Tuning a nanobody against an acidic protein surface

A glutamate sits on a strand of the target, with aspartates, threonines and valines nearby and arginines from the nanobody reaching toward it. The target is a putative polyhydroxyalkanoic acid system protein from Candidatus Accumulibacter, possibly just one domain of it. Nothing here has been made or assayed, so structures and binding effects alike are predictions.

Target: MSDISIRRQHGKTRAEARASAEHMASELQDEFDLDYVWDGDVMTFKRPGIVGELVLDKQEVTLDISLGLMLFALKPTIEREAHRFFDENFPA

Starting nanobody: DVQLQASGGGSVQAGGSLRLSCVASQNVSSLKSMGWYRQVPGSQRERVALIRNDRPLYAGSVEGRFTISRDNAKNSIYLQMNNLKPEDSAVYYCRARSEDVYWGQGTQVTVSS

Predicted complex (target, then binder):
């Protein structure tokens, strides 16, 4: 069971959605030192205390994040930041 | 370390059905996601279906025809494949994720027209 789960309609073509996800991943890597890798339309990412998975579907993007014990108290902050990155890269 | 064993592949005529099974070496309820990918020679593995937080996520090409399910008591996931088409022919791989990603050995599915 994930600690944070975000689901959003994106309204983009497959190529546009991939580009938005890559841009978001690059920002997260630069800001938070997250490593990421793609398996088809699924991106997994991690750093100490954070593990996540993003899936790009036709009209929907979903993100699940699991937090280690040391970061669990920061769940509301991390969830708010995750929504901010989604709003910037997958605006409604 | 998670070991995954997939089974249930085989040959079937177009329009037919197959059910794939994947058994995990540890409790599947402790895994963050599980699912199925497939690969034809010369191509990358592509997602077929994932189950995450008890919510399935299907590739568009199989939506409505395939159903993924989880059985925690048997440490297994299943892929029910209905109305099979020749383009569904591939090696199907079970995938699990915790902090790392684990792959099972493939099981061949062949759909003849």
């Amino acid at each position: 069971m994930s600690d944070i789960s975000i689901r959003r309609q994106h309204g983009k073509t497959r190529a546009e959605a991939r580009a938005s996800a890559e841009h978001m991943a690059s920002e997260l890597q630069d800001e938070f030192d997250l490593d990421y890798v793609w398996d088809g339309d699924v991106m997994t990412f991690k750093r100490p205390g954070i593990v996540g998975e993003l899936v790009l579907d036709k009209q929907e993007v979903t993100l699940d994040i699991s937090l280690g014990l040391m970061l669990f108290a920061l769940k509301p902050t991390i969830e708010r930041e995750a929504h901010r990155f989604f709003d910037e890269n997958f605006p409604a | 370390d998670v070991q995954l064993q997939a089974s249930g592949g085989g040959s079937v005529q177009a329009g037919g059905s197959l059910r794939l099974s994947c058994v995990a070496s540890q409790n599947v309820s402790s895994l963050k996601s599980m699912g199925w990918y497939r690969q034809v020679p010369g191509s990358q593995r592509e997602r077929v279906a994932l189950i995450r937080n008890d919510r399935p996520l299907y590739a568009g090409s199989v939506e409505g025809r395939f159903t993924i399910s989880r059985d925690n008591a048997k440490n297994s996931i299943y892929l029910q494949m209905n109305n099979l088409k020749p383009e569904d022919s591939a090696v199907y791989y079970c995938r699990a994720r915790s902090e790392d990603v684990y792959w099972g050995q493939g099981t061949q599915v062949t759909v003849s027209s």

Numbering is sequential along each chain, not Kabat or IMGT. All changes are in the nanobody. Each variant is built on and compared with the reference, meaning the best design so far.

First comes R52Q/S98I. In CDR2, R52 forms salt bridges with target E53 (that glutamate) and D64 and hydrogen bonds to T62, while S98 in CDR3 grazes target V51. The pair is predicted to be beneficial and becomes the reference. Q52 hydrogen bonds to target E53 and T62 and rests against D64, whereas I98 still only grazes V51. A neutral amide apparently suffices here, though neither change is isolated.

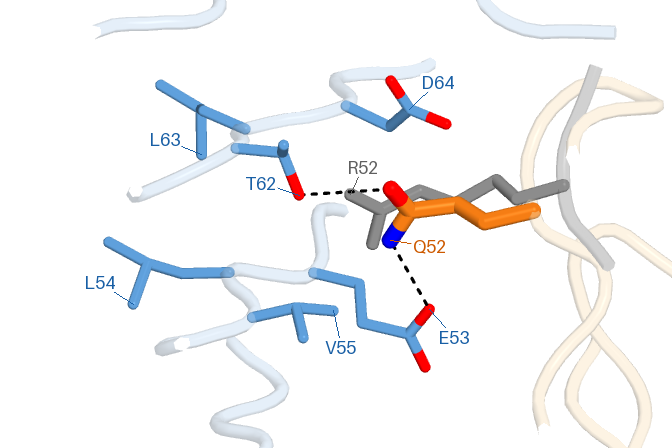
R52Q near target E53, T62 and D64, with the old side chain gray, the new one orange and target residues blue. Dashes in these pictures mark polar contacts in a single prediction; a bond that most other predictions lack is treated as absent in the text.

S33T/R95Q alters CDR1's S33, which hydrogen bonds to target E53, and CDR3's R95, which bridges to target D39 and E53. Predicted affinity decreases sharply, and no reliable binding pose emerges. Glutamine cannot supply arginine's charge, and threonine's extra methyl may crowd the hydrogen bond.

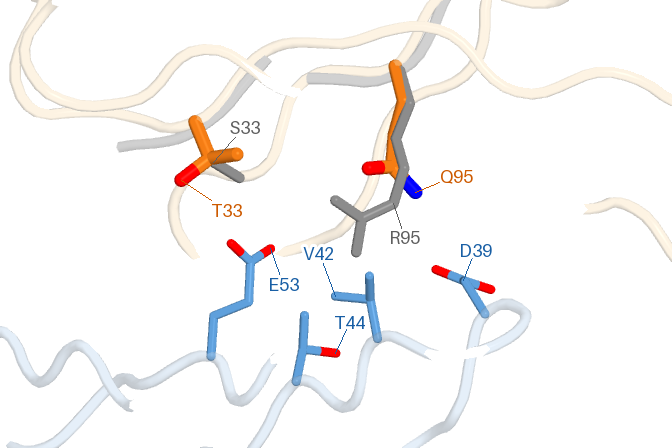
R95Q and S33T on the reference pose, near target D39 and E53.

In L57W/R97K, the outgoing CDR2 leucine lies against target V55, and the CDR3 arginine against target T44 and E53, pairing with the latter's charge. The modelled interface deteriorates badly, leaving the pose uncertain. Lysine keeps the charge, so tryptophan's bulk or the loss of arginine's flat guanidinium could be responsible.

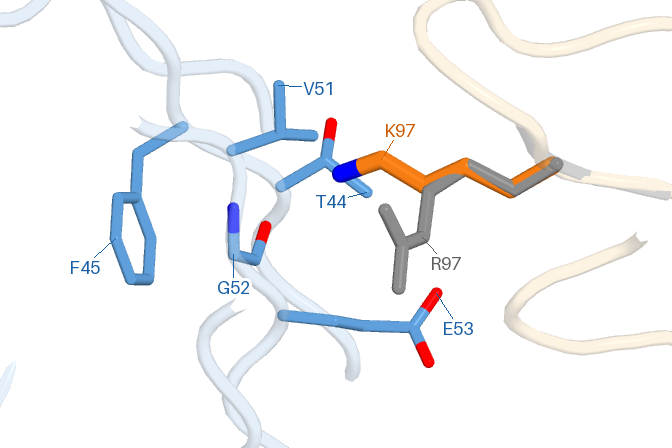
R97K on the reference pose, near target T44 and E53.

L50K/R55Y changes two CDR2 residues. L50 brushes target V42, E53 and V55, and R55 lies against target R7 despite their like charges. This is expected to reduce affinity greatly, and the model settles on no clear pose. Placing lysine among valines may cost more than relieving the repulsion gains.

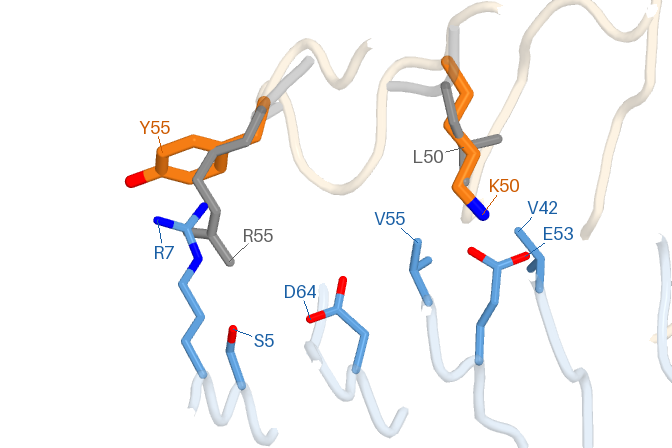
R55Y and L50K on the reference pose, near target R7, V42 and V55.

K32S/R95P replaces a CDR1 lysine in light contact with target M1 and S66, along with the arginine bridging target D39 and E53. It is predicted to be strongly deleterious, with no dependable pose. Proline removes the charge and constrains the backbone at the base of CDR3, making it the likelier culprit.

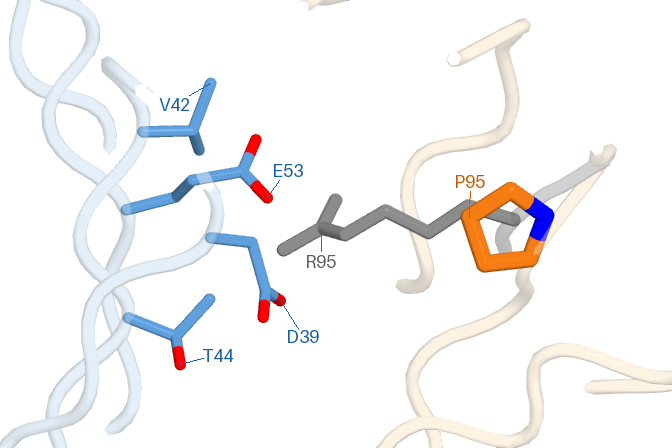
R95P on the reference pose, near target D39 and E53.

R97F/I98G takes away R97's contacts with target T44 and E53 and I98's marginal one with target V51. Predicted affinity increases, and both changes are carried forward. F97 spreads over target V51, G52, E53 and D64, and the G98 backbone hydrogen bonds to target S66. Framework R45 also gains a salt bridge to target D39. The ring probably suits the flat patch left by the target's glycine, while G98 may let the loop settle closer.

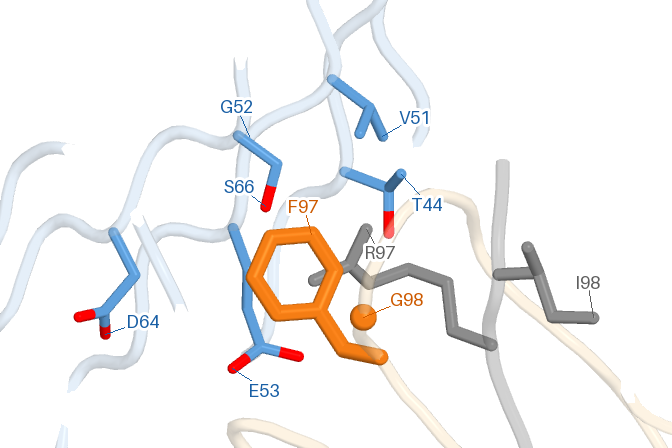
R97F and I98G near target V51, G52, E53 and S66.

K32Q/F97Y alters that ring and K32, which now touches target M1 and S2 and forms a salt bridge with D64. The modelled interface deteriorates. Q32 hydrogen bonds to target S66 and the D64 backbone, and Y97 to the backbone of target F45 and G52. However, the ring leaves D64 and nanobody R45 loses its salt bridge, so the new bonds may come at the price of a shifted fit.

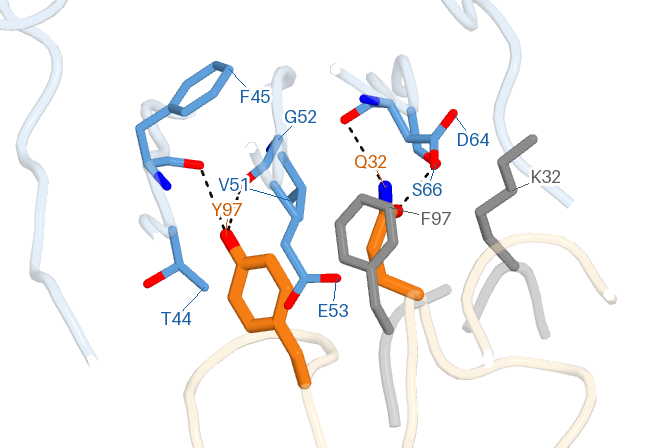
F97Y and K32Q near target F45, G52, D64 and S66.

With S33P/N53D, the residues replaced are the serine bonded to target E53 and a CDR2 asparagine at the fringe of target S5 and D64. A large drop in affinity is predicted, without a trustworthy pose. Proline has no hydroxyl to offer, and aspartate would probably repel target D64.

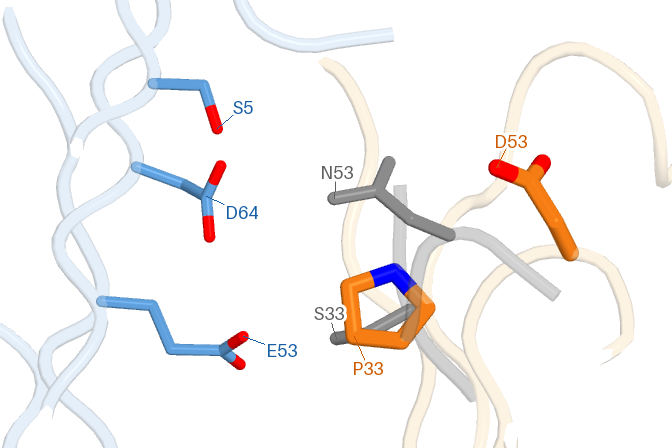
S33P and N53D on the reference pose, near target S5, E53 and D64.

R55S/D100N involves R55, still beside target R7 but now also paired with E60, and CDR3's D100, paired with target K46. The combination is predicted to be highly deleterious. S55 makes no lasting contact, and N100 merely skims target V51. Losing both salt bridges plausibly outweighs escaping target R7.

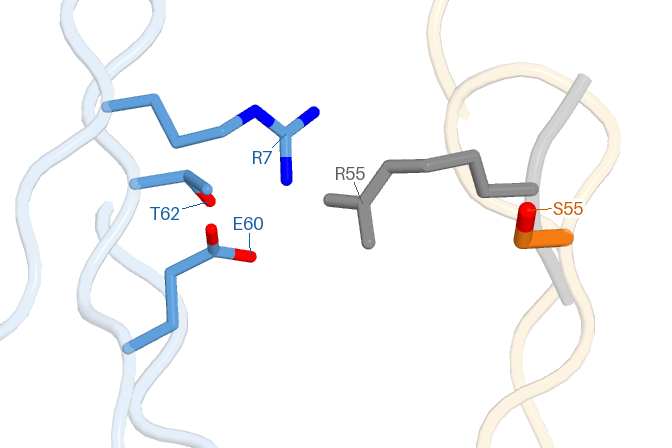
R55S near target R7, E60 and T62.

L31Y/L57R changes CDR1's L31, which has no stable target contact, and L57, now resting on target D57. It is predicted to be neutral, so the reference stays. Y31 remains unengaged, while R57 bridges to target D57 and E60 and hydrogen bonds to T62 and the V55 backbone. Losses elsewhere, including the salt bridge from framework E63 to target K58, may cancel those gains.

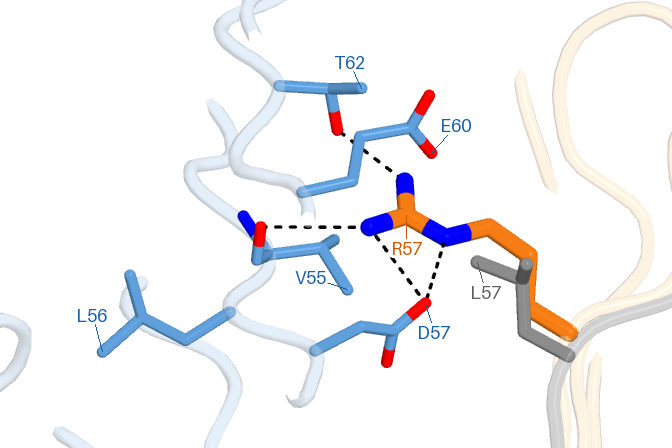
L57R near target V55, D57, E60 and T62.

Y58W/D100S swaps a CDR2 tyrosine that skims target D57 and K58, plus the aspartate paired with target K46. Predicted affinity decreases. W58 hardly reaches the target, and S100 holds K46 by a hydrogen bond alone, probably a weaker substitute for the charge pair.

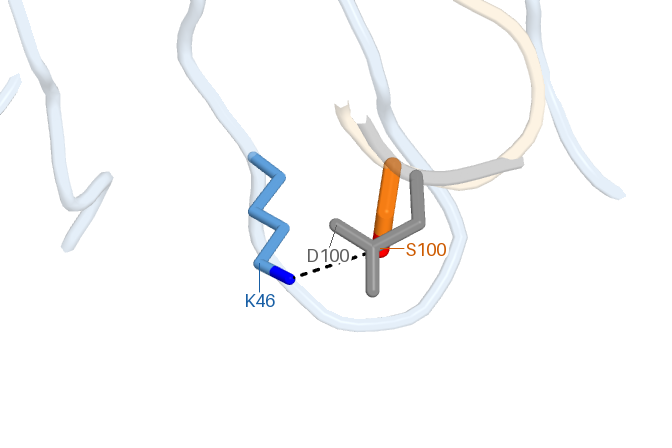
D100S near target K46, with the old binder laid onto the new pose.

L57V/R95E shortens the leucine on target D57 and reverses the charge of R95, which now engages target T44 and E53. This is expected to reduce affinity severely, and no convincing pose is found. Repulsion between the new glutamate and target E53 is a likely cause.

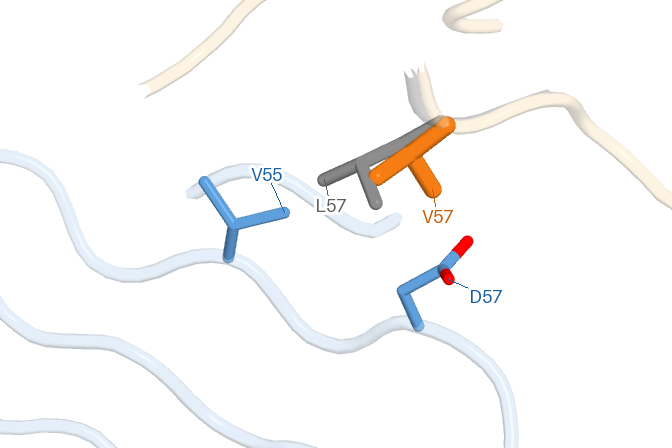
L57V on the reference pose, near target V55 and D57.

S30L/R95L changes the same arginine together with CDR1's S30, whose backbone hydrogen bonds to that of target M1. The modelled interface deteriorates drastically and has no well-defined pose. Leucine can neither pair with target E53 nor hydrogen bond to T44. Every replacement of R95 has had a partner change, but their shared outcome suggests that the arginine matters.

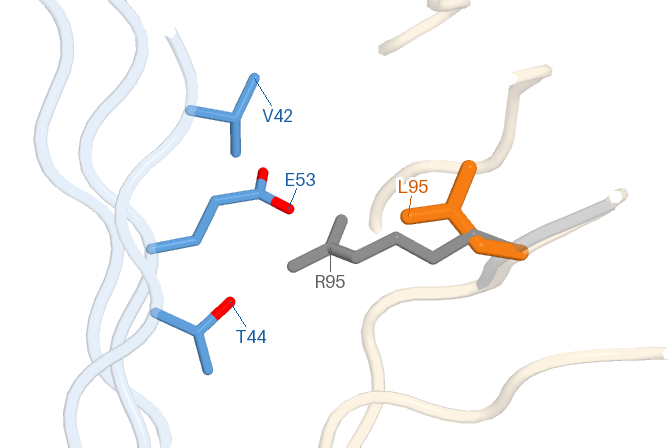
R95L on the reference pose, near target T44 and E53.

L57N/F97Y acts on the leucine against target D57 and the ring covering target V51, G52, E53 and D64. Predicted affinity falls steeply. N57 makes only glancing contact with target V55 and D57. Y97 again bonds to the backbone of target F45 and G52 and leaves D64, and nanobody R45 again loses its salt bridge. The repetition suggests that the hydroxyl draws the ring out of place.

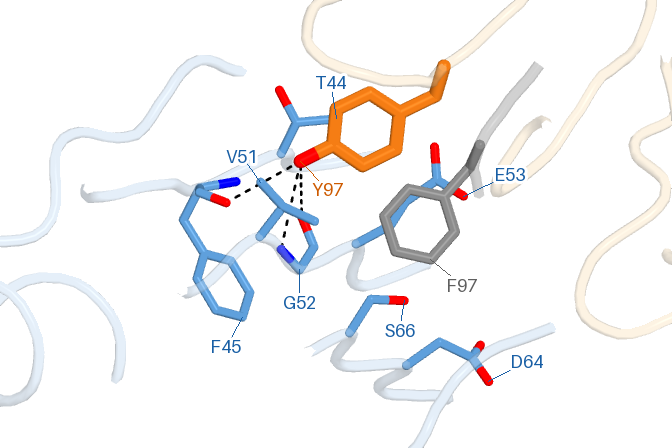
F97Y near target F45, G52, E53 and D64.

L31I/L50V changes the unengaged L31 and also L50, which now sits against target V55. The pair is predicted to be deleterious. I31 makes no lasting contact, and V50 scarcely reaches V55, so valine may be too short for this hydrophobic contact.

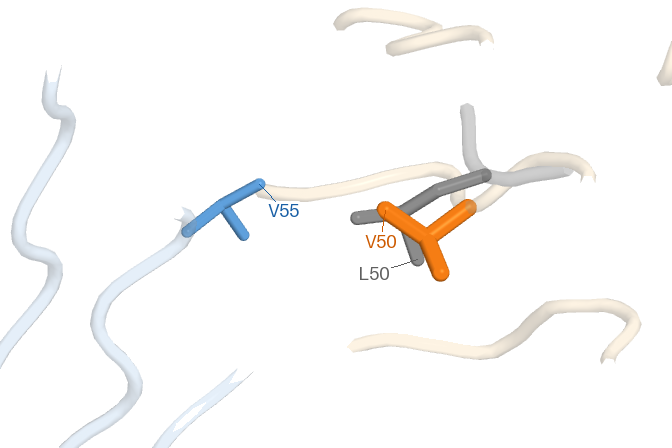
L50V near target V55.

K32T/N53H replaces the lysine that touches target M1 and S2 and pairs with D64, and the asparagine skirting target S5 and D64. It is expected to enhance affinity and becomes the reference. T32 hydrogen bonds to the target S2 backbone, H53 hydrogen bonds to target S5 and D64, and both lie against D64. Together, these close polar contacts seem to more than repay the lost salt bridge.

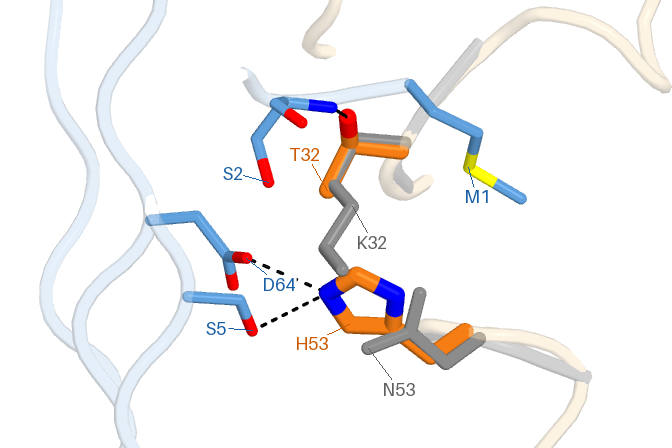
K32T and N53H near target S2, S5 and D64.

L31I/T32V alters L31, now just brushing target M1, and the threonine bonded to the target S2 backbone. The modelled interface deteriorates markedly. I31 still only brushes M1. V32 lies against target M1, S2 and D64 but cannot make threonine's hydrogen bond, and nanobody S30 loses its backbone bond to M1. The missing hydroxyl is a plausible cause, although L31I may contribute.

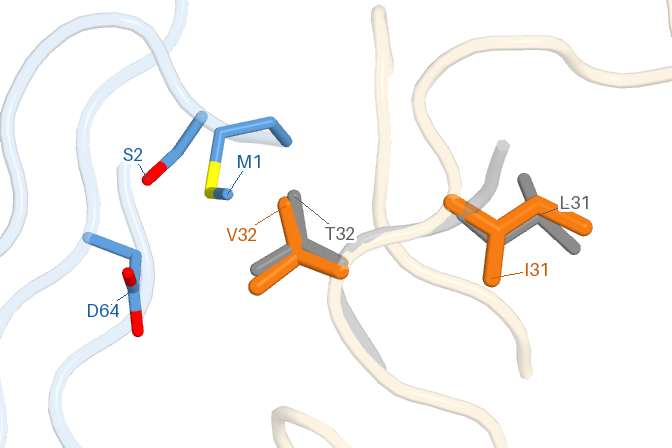
T32V and L31I near target M1, S2 and D64.

The best design overall carries K32T/R52Q/N53H/R97F/S98G, with position 98 passing through isoleucine on the way. It is predicted to bind far better than the start, with a confidently modelled interface.

Final nanobody: DVQLQASGGGSVQAGGSLRLSCVASQNVSSLTSMGWYRQVPGSQRERVALIQHDRPLYAGSVEGRFTISRDNAKNSIYLQMNNLKPEDSAVYYCRAFGEDVYWGQGTQVTVSS

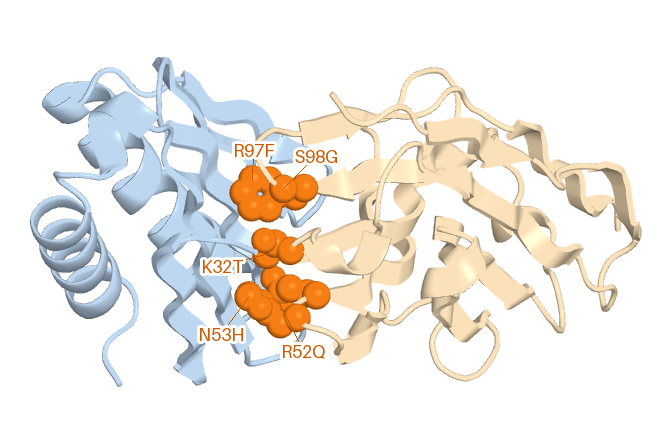
The final complex, with the target pale blue, the nanobody pale orange and side chains that differ from the start as orange spheres.

The predictions favor meeting target E53 with arginine at nanobody position 95 and serine at 33, and covering the target's V51/G52 patch with phenylalanine at 97, followed by glycine. Along target S2, S5, T62 and D64, they favor neutral hydrogen bonders: T32, Q52 and H53. Nanobody R55 and D100 appear to need their charges for target E60 and K46, and L50 its reach to target V55. Position 57 accommodates leucine or arginine. Framework Y37, R45, R47 and W103 contact target D39 to V42 but are never varied.

Since changes always come in pairs, the cautions are inferences too. The predictions argue against replacing nanobody R95, putting acids beside target E53 or D64, adding a hydroxyl at position 97 or removing the one at 32.